Biochemist: A leucine in a loop sits at the heart of this site on our target, the Pseudomonas alginate biosynthesis protein AlgF.

The target sequence is: MNAKQLSAPQVFAPAGSTPLTEISVSTYRTQVDVVINGLPGGANVTVDFKVDGLEAKHDKGTAVANQPLRIPLQAAAYKLQEGKNAQITYTIDGSPVVSPALNIKIVK

The starting minibinder, 86 residues long, is: SNEEAYRFLRKKEEELEYRIDTKLKKFVEEGKDPEEMKKEKSELHDYVAETLFRILLNVEDKKITMEEAKVKVRKLERKVDRILNQ

The predicted pose of the binder on its target:
Amino acid sequence: MNAKQLSAPQVFAPAGSTPLTEISVSTYRTQVDVVINGLPGGANVTVDFKVDGLEAKHDKGTAVANQPLRIPLQAAAYKLQEGKNAQITYTIDGSPVVSPALNIKIVK
Amino acid sequence: SNEEAYRFLRKKEEELEYRIDTKLKKFVEEGKDPEEMKKEKSELHDYVAETLFRILLNVEDKKITMEEAKVKVRKLERKVDRILNQ
């Protein structure tokens, strides 16, 4: 059971305004953005990116009140993973609660 | 070709990550701190992924040949092995 008020992260194209349903390695050659809504201002967040359940990358950011937190995910994490499924979660530092996962396929 | 480079590098990433995971799991079984091993696992995975990504880009951009890429991968393999055997 996920903690109340934590939402799953989303993935956007760089500077994009619409959540992606897949990470295309040919389209997003340098990065995509992990977007997290609903965080308290000042929250320090650690994002976990896993591919087929294996830990791959941890990225950090600090939320500003009433704004989405947007954290770049560099292509090194997904470029060689075509055909695999990624699981993206986050935690707020100082809390044991893990967000709901975004499950997203990595494609050509 | 870029397809050949992609398949080669992807296979090497999978092999290296498996080797890292296997060795660090063994260290935990031998009594090493699980949290330290989790941190080292993450750092080594990141290092491998970043290195192989740069090699792929250099092949795609024709800055190195496939033979040069293989040499760089062998250096990465030796570096990972040295780290795991410290």

How do they meet?

Structural biologist: Every structure and binding outcome here is a computational estimate, and none has been measured. That leucine, the target's Leu80, lies against Tyr6, Leu9 and Arg10 from the binder's first helix and Leu56 from its second. Nearby, the binder's Phe53 covers the target's Ala75, Ala76 and Lys79.

Biochemist: Does mutating the binder's arginine 10 to lysine and glutamate 50 to asparagine enhance affinity?

Structural biologist: No, predicted affinity is greatly diminished. Arg10 hydrogen-bonds to the backbone of the target's Glu82, while Glu50, in the second helix, only grazes the target's Ala76. The mutant has no reliable placement, so its contacts are unknown.

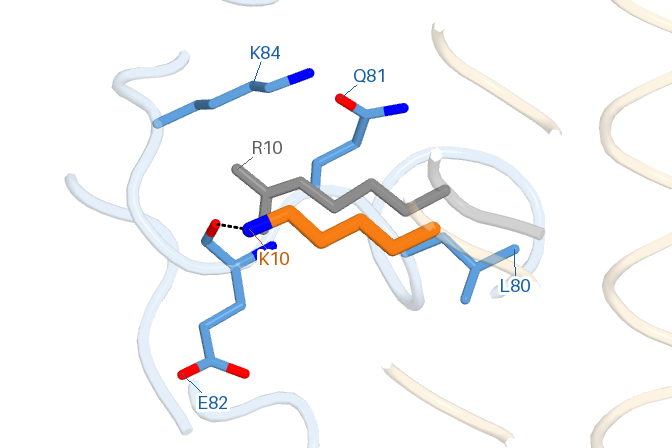
Arginine 10 to lysine, with the old side chain gray, the new one orange, and the target's Leu80, Gln81, Glu82 and Lys84 blue. Only one of the repeated predictions is pictured each time, with dashes for its possible hydrogen bonds; the description keeps to bonds found in a majority of the models.

Biochemist: Does a design with glutamate 13 to asparagine and leucine 56 to phenylalanine gain or lose affinity?

Structural biologist: It is predicted to lose a great deal. Glu13, in the first helix, hydrogen-bonds to the target's Gln81, and Leu56 rests against its Lys79 and Leu80. Asparagine may fall short and phenylalanine may crowd the loop, but there is no trustworthy bound structure to check.

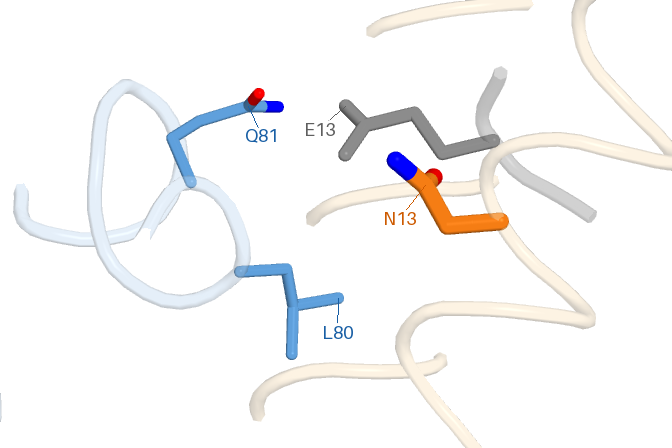
Glutamate 13 to asparagine, beside the target's Leu80 and Gln81.

Biochemist: Is arginine 10 to tryptophan, with glutamate 50 to aspartate, an improvement or a regression?

Structural biologist: A large predicted regression, with no convincing binding arrangement. A rigid indole may fit poorly where arginine runs past the target's Leu80 to Glu82, though the shorter acid near its Ala76 could also contribute.

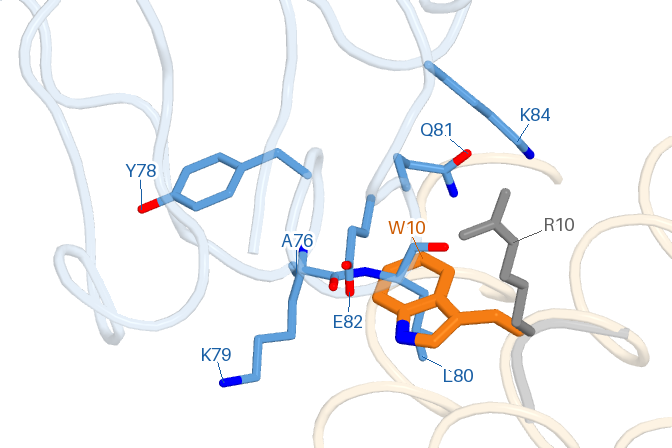
Arginine 10 to tryptophan, overlaid on the parent's pose near the target's Leu80, Glu82 and Lys84.

Biochemist: Does arginine 10 to lysine alone enhance affinity?

Structural biologist: No, computed affinity is sharply diminished. Lysine keeps both the contact with the target's Leu80 and the bond to its Glu82 backbone, and the binder's Tyr6 adds packing against the target's Lys79. The contacts don't explain the loss, but positive charge alone appears insufficient here.

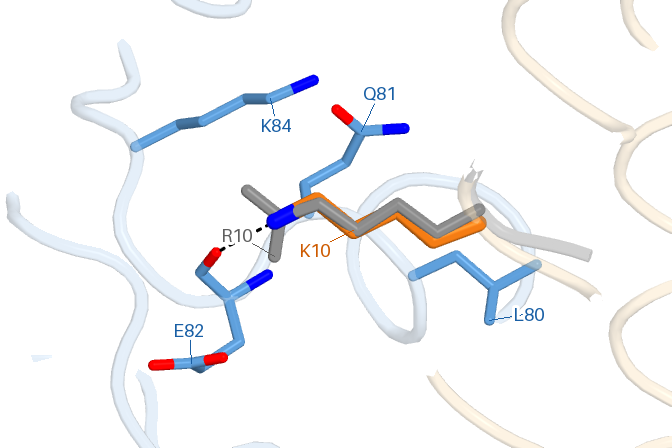
Arginine 10 to lysine, among the target's Leu80, Gln81, Glu82 and Lys84.

Biochemist: Is affinity gained or lost with tyrosine 6 to valine?

Structural biologist: Much is lost in the prediction. Tyr6 leans on the target's Leu80 and hydrogen-bonds to the backbone of its Lys79 and Glu82. Valine's short side chain cannot make such bonds, which may be why this design finds no dependable position.

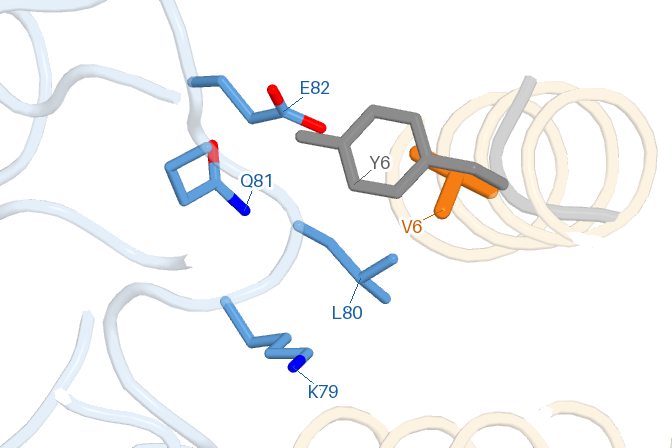
Tyrosine 6 to valine, by the target's Lys79, Leu80 and Glu82.

Biochemist: Do glutamate 50 to leucine and phenylalanine 53 to leucine make an improvement or a regression?

Structural biologist: Neither; modelled binding is on par with the parent sequence, which stays unchanged. Leu50 just brushes the target's Ala76, as glutamate does. Leu53 covers the same three target residues as phenylalanine, and the binder's Ala49 now meets Ala76. That patch seems not to require an aromatic ring.

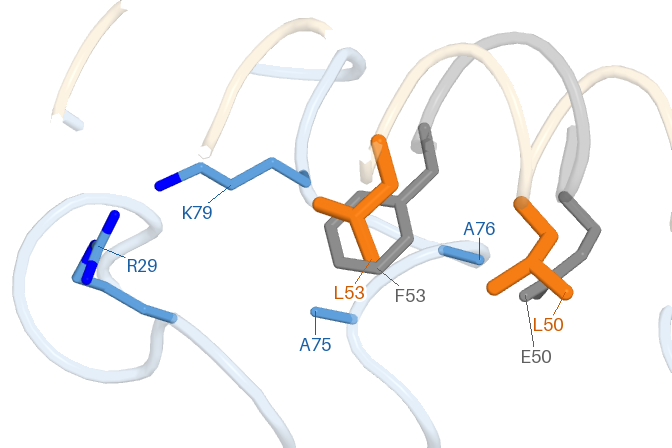
Phenylalanine 53 to leucine and glutamate 50 to leucine, with the target's Ala75, Ala76 and Lys79.

Biochemist: Does glutamate 17 to arginine show enhanced affinity over the parent sequence?

Structural biologist: Yes, predicted affinity is enhanced. Glu17, in the first helix, has no stable contact with the target, whereas Arg17 reaches its Leu54. The longer side chain probably supplies extra packing, though the charge reversal may matter too. This design becomes the parent sequence.

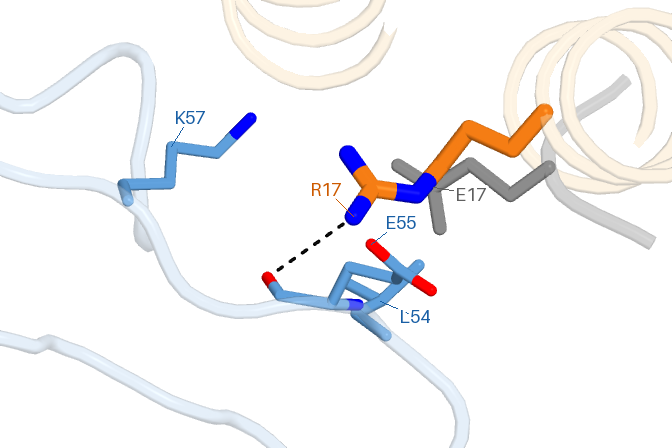
Glutamate 17 to arginine, near the target's Leu54, Glu55 and Lys57.

Biochemist: With glutamate 13 to arginine and aspartate 61 to proline, does the binder gain or lose affinity?

Structural biologist: It is expected to lose heavily. In the parent sequence, Glu13 touches the target's Leu80 and bonds to its Gln81, while Asp61 forms a salt bridge with its Arg29. Proline removes that charge and may distort the second helix, but the mutant's placement is uncertain, and either mutation could be responsible.

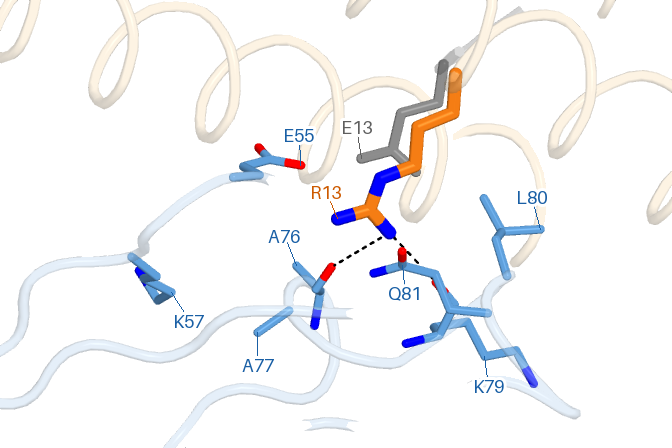
Glutamate 13 to arginine, with the target's Lys79, Leu80 and Gln81.

Biochemist: Is lysine 41 to histidine an improvement or a regression?

Structural biologist: A regression in computed binding. Lys41, in the second helix, lies against Glu55 on a target strand and pairs with its charge. Histidine, shorter and mostly neutral, finds no lasting partner. The binder's Ser42 picks up the target's His58, but its Glu60 loses salt bridges to the target's Arg29 and Lys79, so the cost may extend beyond one ion pair.

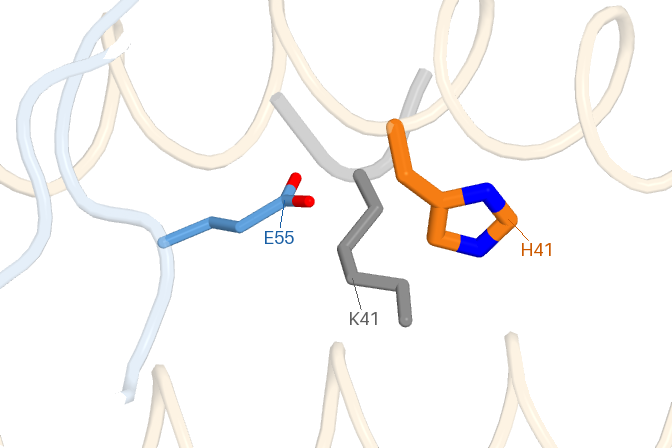
Lysine 41 to histidine, opposite the target's Glu55.

Biochemist: Do glutamate 13 to lysine and arginine 17 to lysine enhance affinity?

Structural biologist: No, it is predicted to diminish. Lys13 still touches the target's Leu80 but lacks the bond to Gln81, and Lys17 gives up the target's Leu54. The binder's Lys41 also loses its salt bridge. Several contacts go at once, so neither mutation can be singled out.

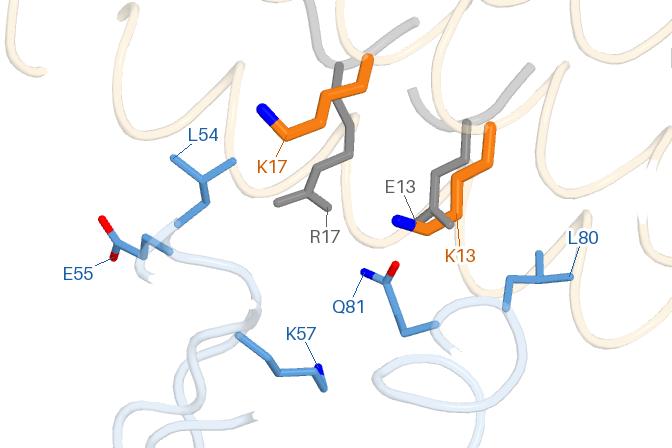
Glutamate 13 to lysine and arginine 17 to lysine, with the target's Leu54, Leu80 and Gln81.

Biochemist: Does glutamate 14 to aspartate, with glutamate 50 to tryptophan, gain or lose affinity?

Structural biologist: It gains predicted affinity. Asp14, in the first helix, preserves glutamate's salt bridge to the target's Lys84, and the broad ring of Trp50 spans the target's Gln74 as well as Ala76. The binder's Lys38 and Ser42 now meet the target's His58, and its His45 bonds to the target's Glu55 backbone, although the salt bridges to the target's Arg29 disappear. Either mutation could carry the benefit, and both join Arg17 in the parent sequence.

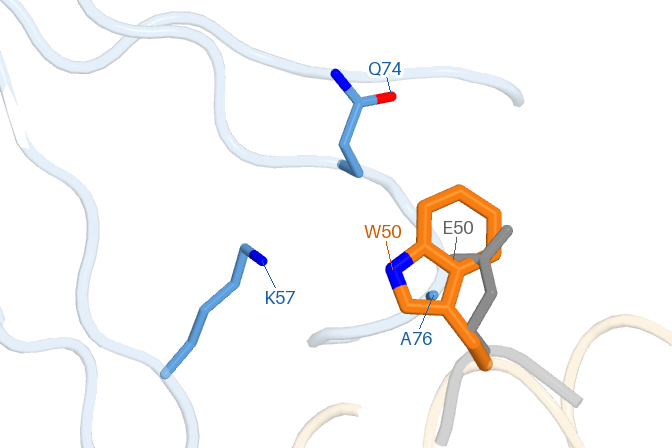
Glutamate 50 to tryptophan, beside the target's Lys57, Gln74 and Ala76.

Biochemist: Is tyrosine 6 to phenylalanine, with leucine 56 to glutamate, an improvement or a regression?

Structural biologist: A severe regression in the model, which cannot place this design with confidence. Phenylalanine lacks the hydroxyl that tyrosine offers the target's backbone, and glutamate puts a charge where leucine covers the target's Lys79 and Leu80. Both are plausible costs.

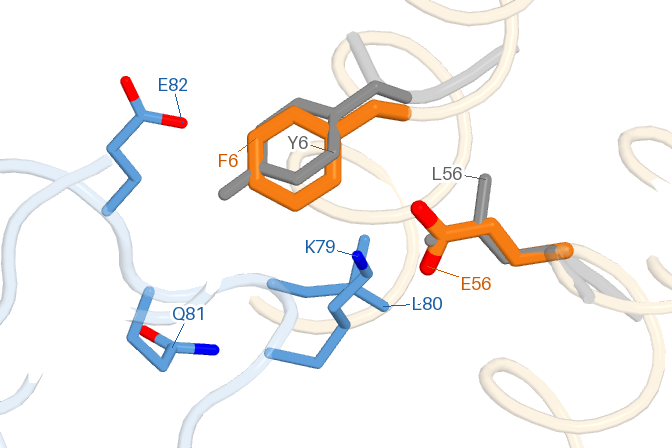
Tyrosine 6 to phenylalanine and leucine 56 to glutamate, overlaid on the parent's pose by the target's Lys79, Leu80 and Glu82.

Biochemist: Is affinity enhanced by tyrosine 6 to histidine with arginine 10 to leucine?

Structural biologist: No, modelled affinity is much diminished. Both new residues touch the target's Leu80, and His6 keeps a bond to its Lys79 backbone, but both bonds to its Glu82 backbone vanish. Some second-helix packing against the target's Glu55 and His58 goes too. Covering the leucine is apparently not enough.

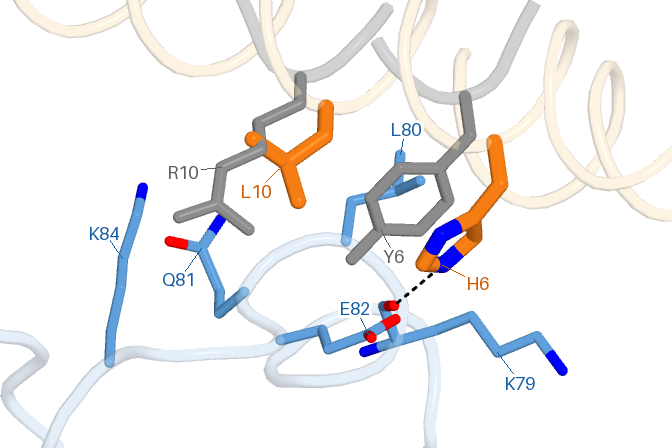
Tyrosine 6 to histidine and arginine 10 to leucine, around the target's Lys79, Leu80 and Glu82.

Biochemist: Do lysine 38 to tyrosine and leucine 56 to lysine bring a gain or a loss?

Structural biologist: A large loss of predicted affinity. Tyr38 keeps lysine's contact with the target's His58 and adds a hydrogen bond. Lys56 still lies against the target's Lys79 and Leu80, but sets a positive charge beside Lys79, whose backbone loses its bond to the binder's Tyr6. Repulsion is a likely cause, though no design isolates it.

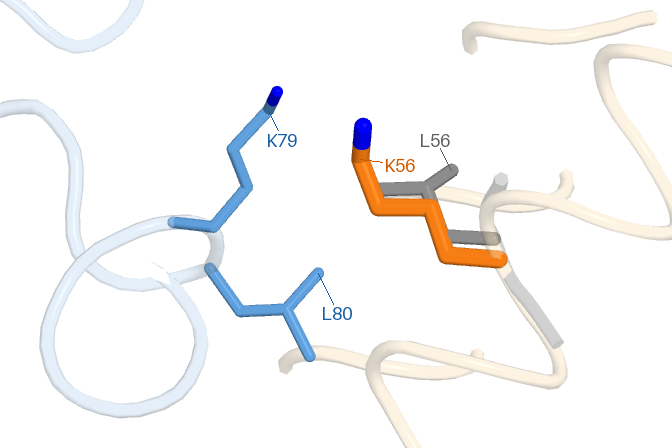
Leucine 56 to lysine, next to the target's Lys79 and Leu80.

Biochemist: Are tyrosine 6 to lysine and arginine 10 to glutamate together an improvement or a regression?

Structural biologist: A predicted regression. Lys6 forms a salt bridge with the target's Glu82, while Glu10 stays on its Leu80 but brings a like charge near Glu82. Neither retains the backbone hydrogen bonds, and the new ion pair may compensate only partly.

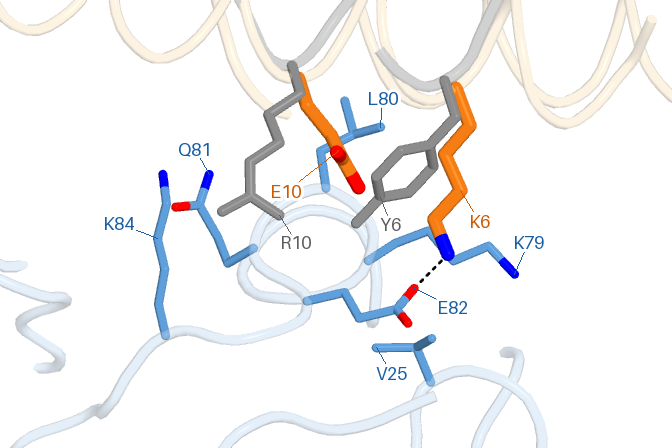
Tyrosine 6 to lysine and arginine 10 to glutamate, with the target's Leu80, Glu82 and Lys84.

Biochemist: Does tryptophan 50 to glutamate, with phenylalanine 53 to valine, enhance affinity?

Structural biologist: Yes, computed affinity is enhanced. The restored Glu50 keeps the target's Ala76 but leaves Gln74, while Val53 holds phenylalanine's contacts and adds the target's Leu80. The binder's Glu13, Ala49 and Leu57 settle against the target's Leu80, Ala76 and Arg29, respectively. Packing against the target's His58 is lost, as is the bond from Tyr6 to its Lys79. Smaller side chains may let the helix sit closer to the loop. Both mutations enter the parent sequence.

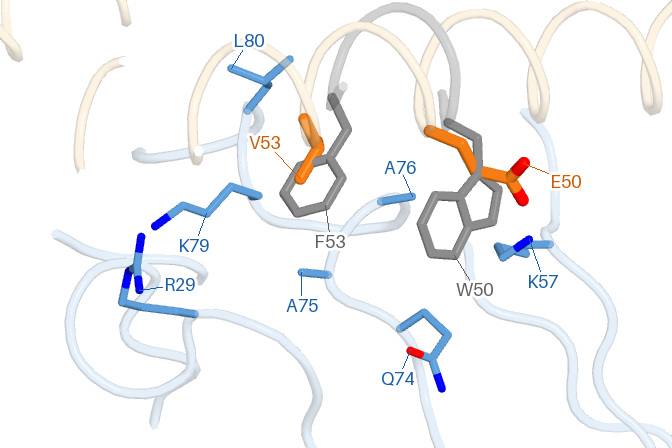
Phenylalanine 53 to valine and tryptophan 50 to glutamate, by the target's Gln74, Ala75, Ala76, Lys79 and Leu80.

Biochemist: Does a design with tyrosine 6 to arginine and glutamate 13 to arginine gain or lose affinity?

Structural biologist: It is predicted to lose affinity. Arg6 trades tyrosine's backbone bonds and packing against the target's Leu80 for contact with its Val25 and a salt bridge to its Glu82. Arg13 keeps glutamate's contacts and adds a bond to the Leu80 backbone, but approaches the target's positive Lys84. The binder's Leu9 and Ala49 lose their packing, and Lys41 its salt bridge, which may outweigh the additions.

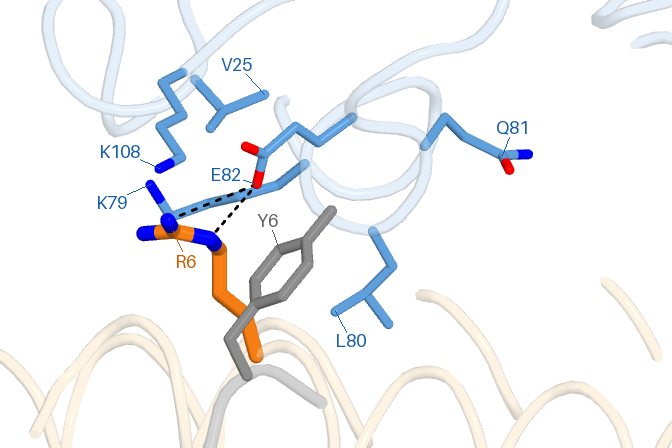
Tyrosine 6 to arginine, near the target's Val25, Leu80 and Glu82.

Biochemist: Which design is best overall?

Structural biologist: The one carrying glutamate 14 to aspartate, glutamate 17 to arginine and phenylalanine 53 to valine. It has a confidently modelled interface and is predicted to bind far better than the start.

Its sequence is: SNEEAYRFLRKKEDELRYRIDTKLKKFVEEGKDPEEMKKEKSELHDYVAETLVRILLNVEDKKITMEEAKVKVRKLERKVDRILNQ

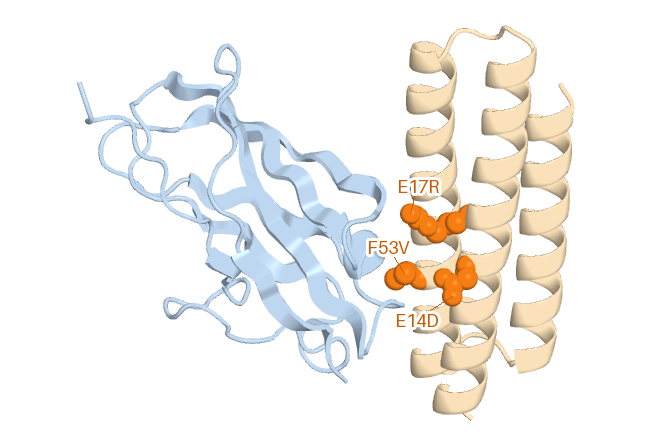
The whole final complex, with the target pale blue, the binder pale orange, and side chains that differ from the start as orange spheres.

Biochemist: What does this target want from a binder?

Structural biologist: The predictions favor enclosing the target's Leu80 while hydrogen-bonding to its loop. On the binder's first helix, that means tyrosine at 6 and arginine at 10 for backbone bonds, leucine at 9 for packing, glutamate at 13 for the target's Gln81, and an acid at 14 for its Lys84. Arginine is favored at 17, although its contact does not persist in the best design.

On the second helix, they favor lysine at 41 for the target's Glu55, with nonpolar side chains at 53, where valine suffices, and at 56. Acids at 60 and 61 pair with the target's Arg29, and position 50 accommodates quite different residues.

They disfavor replacing Tyr6 or Arg10, even with lysine for the arginine. Positive charge at 13, either charge at 56 and proline at 61 also look worth avoiding, though each appears only alongside another mutation.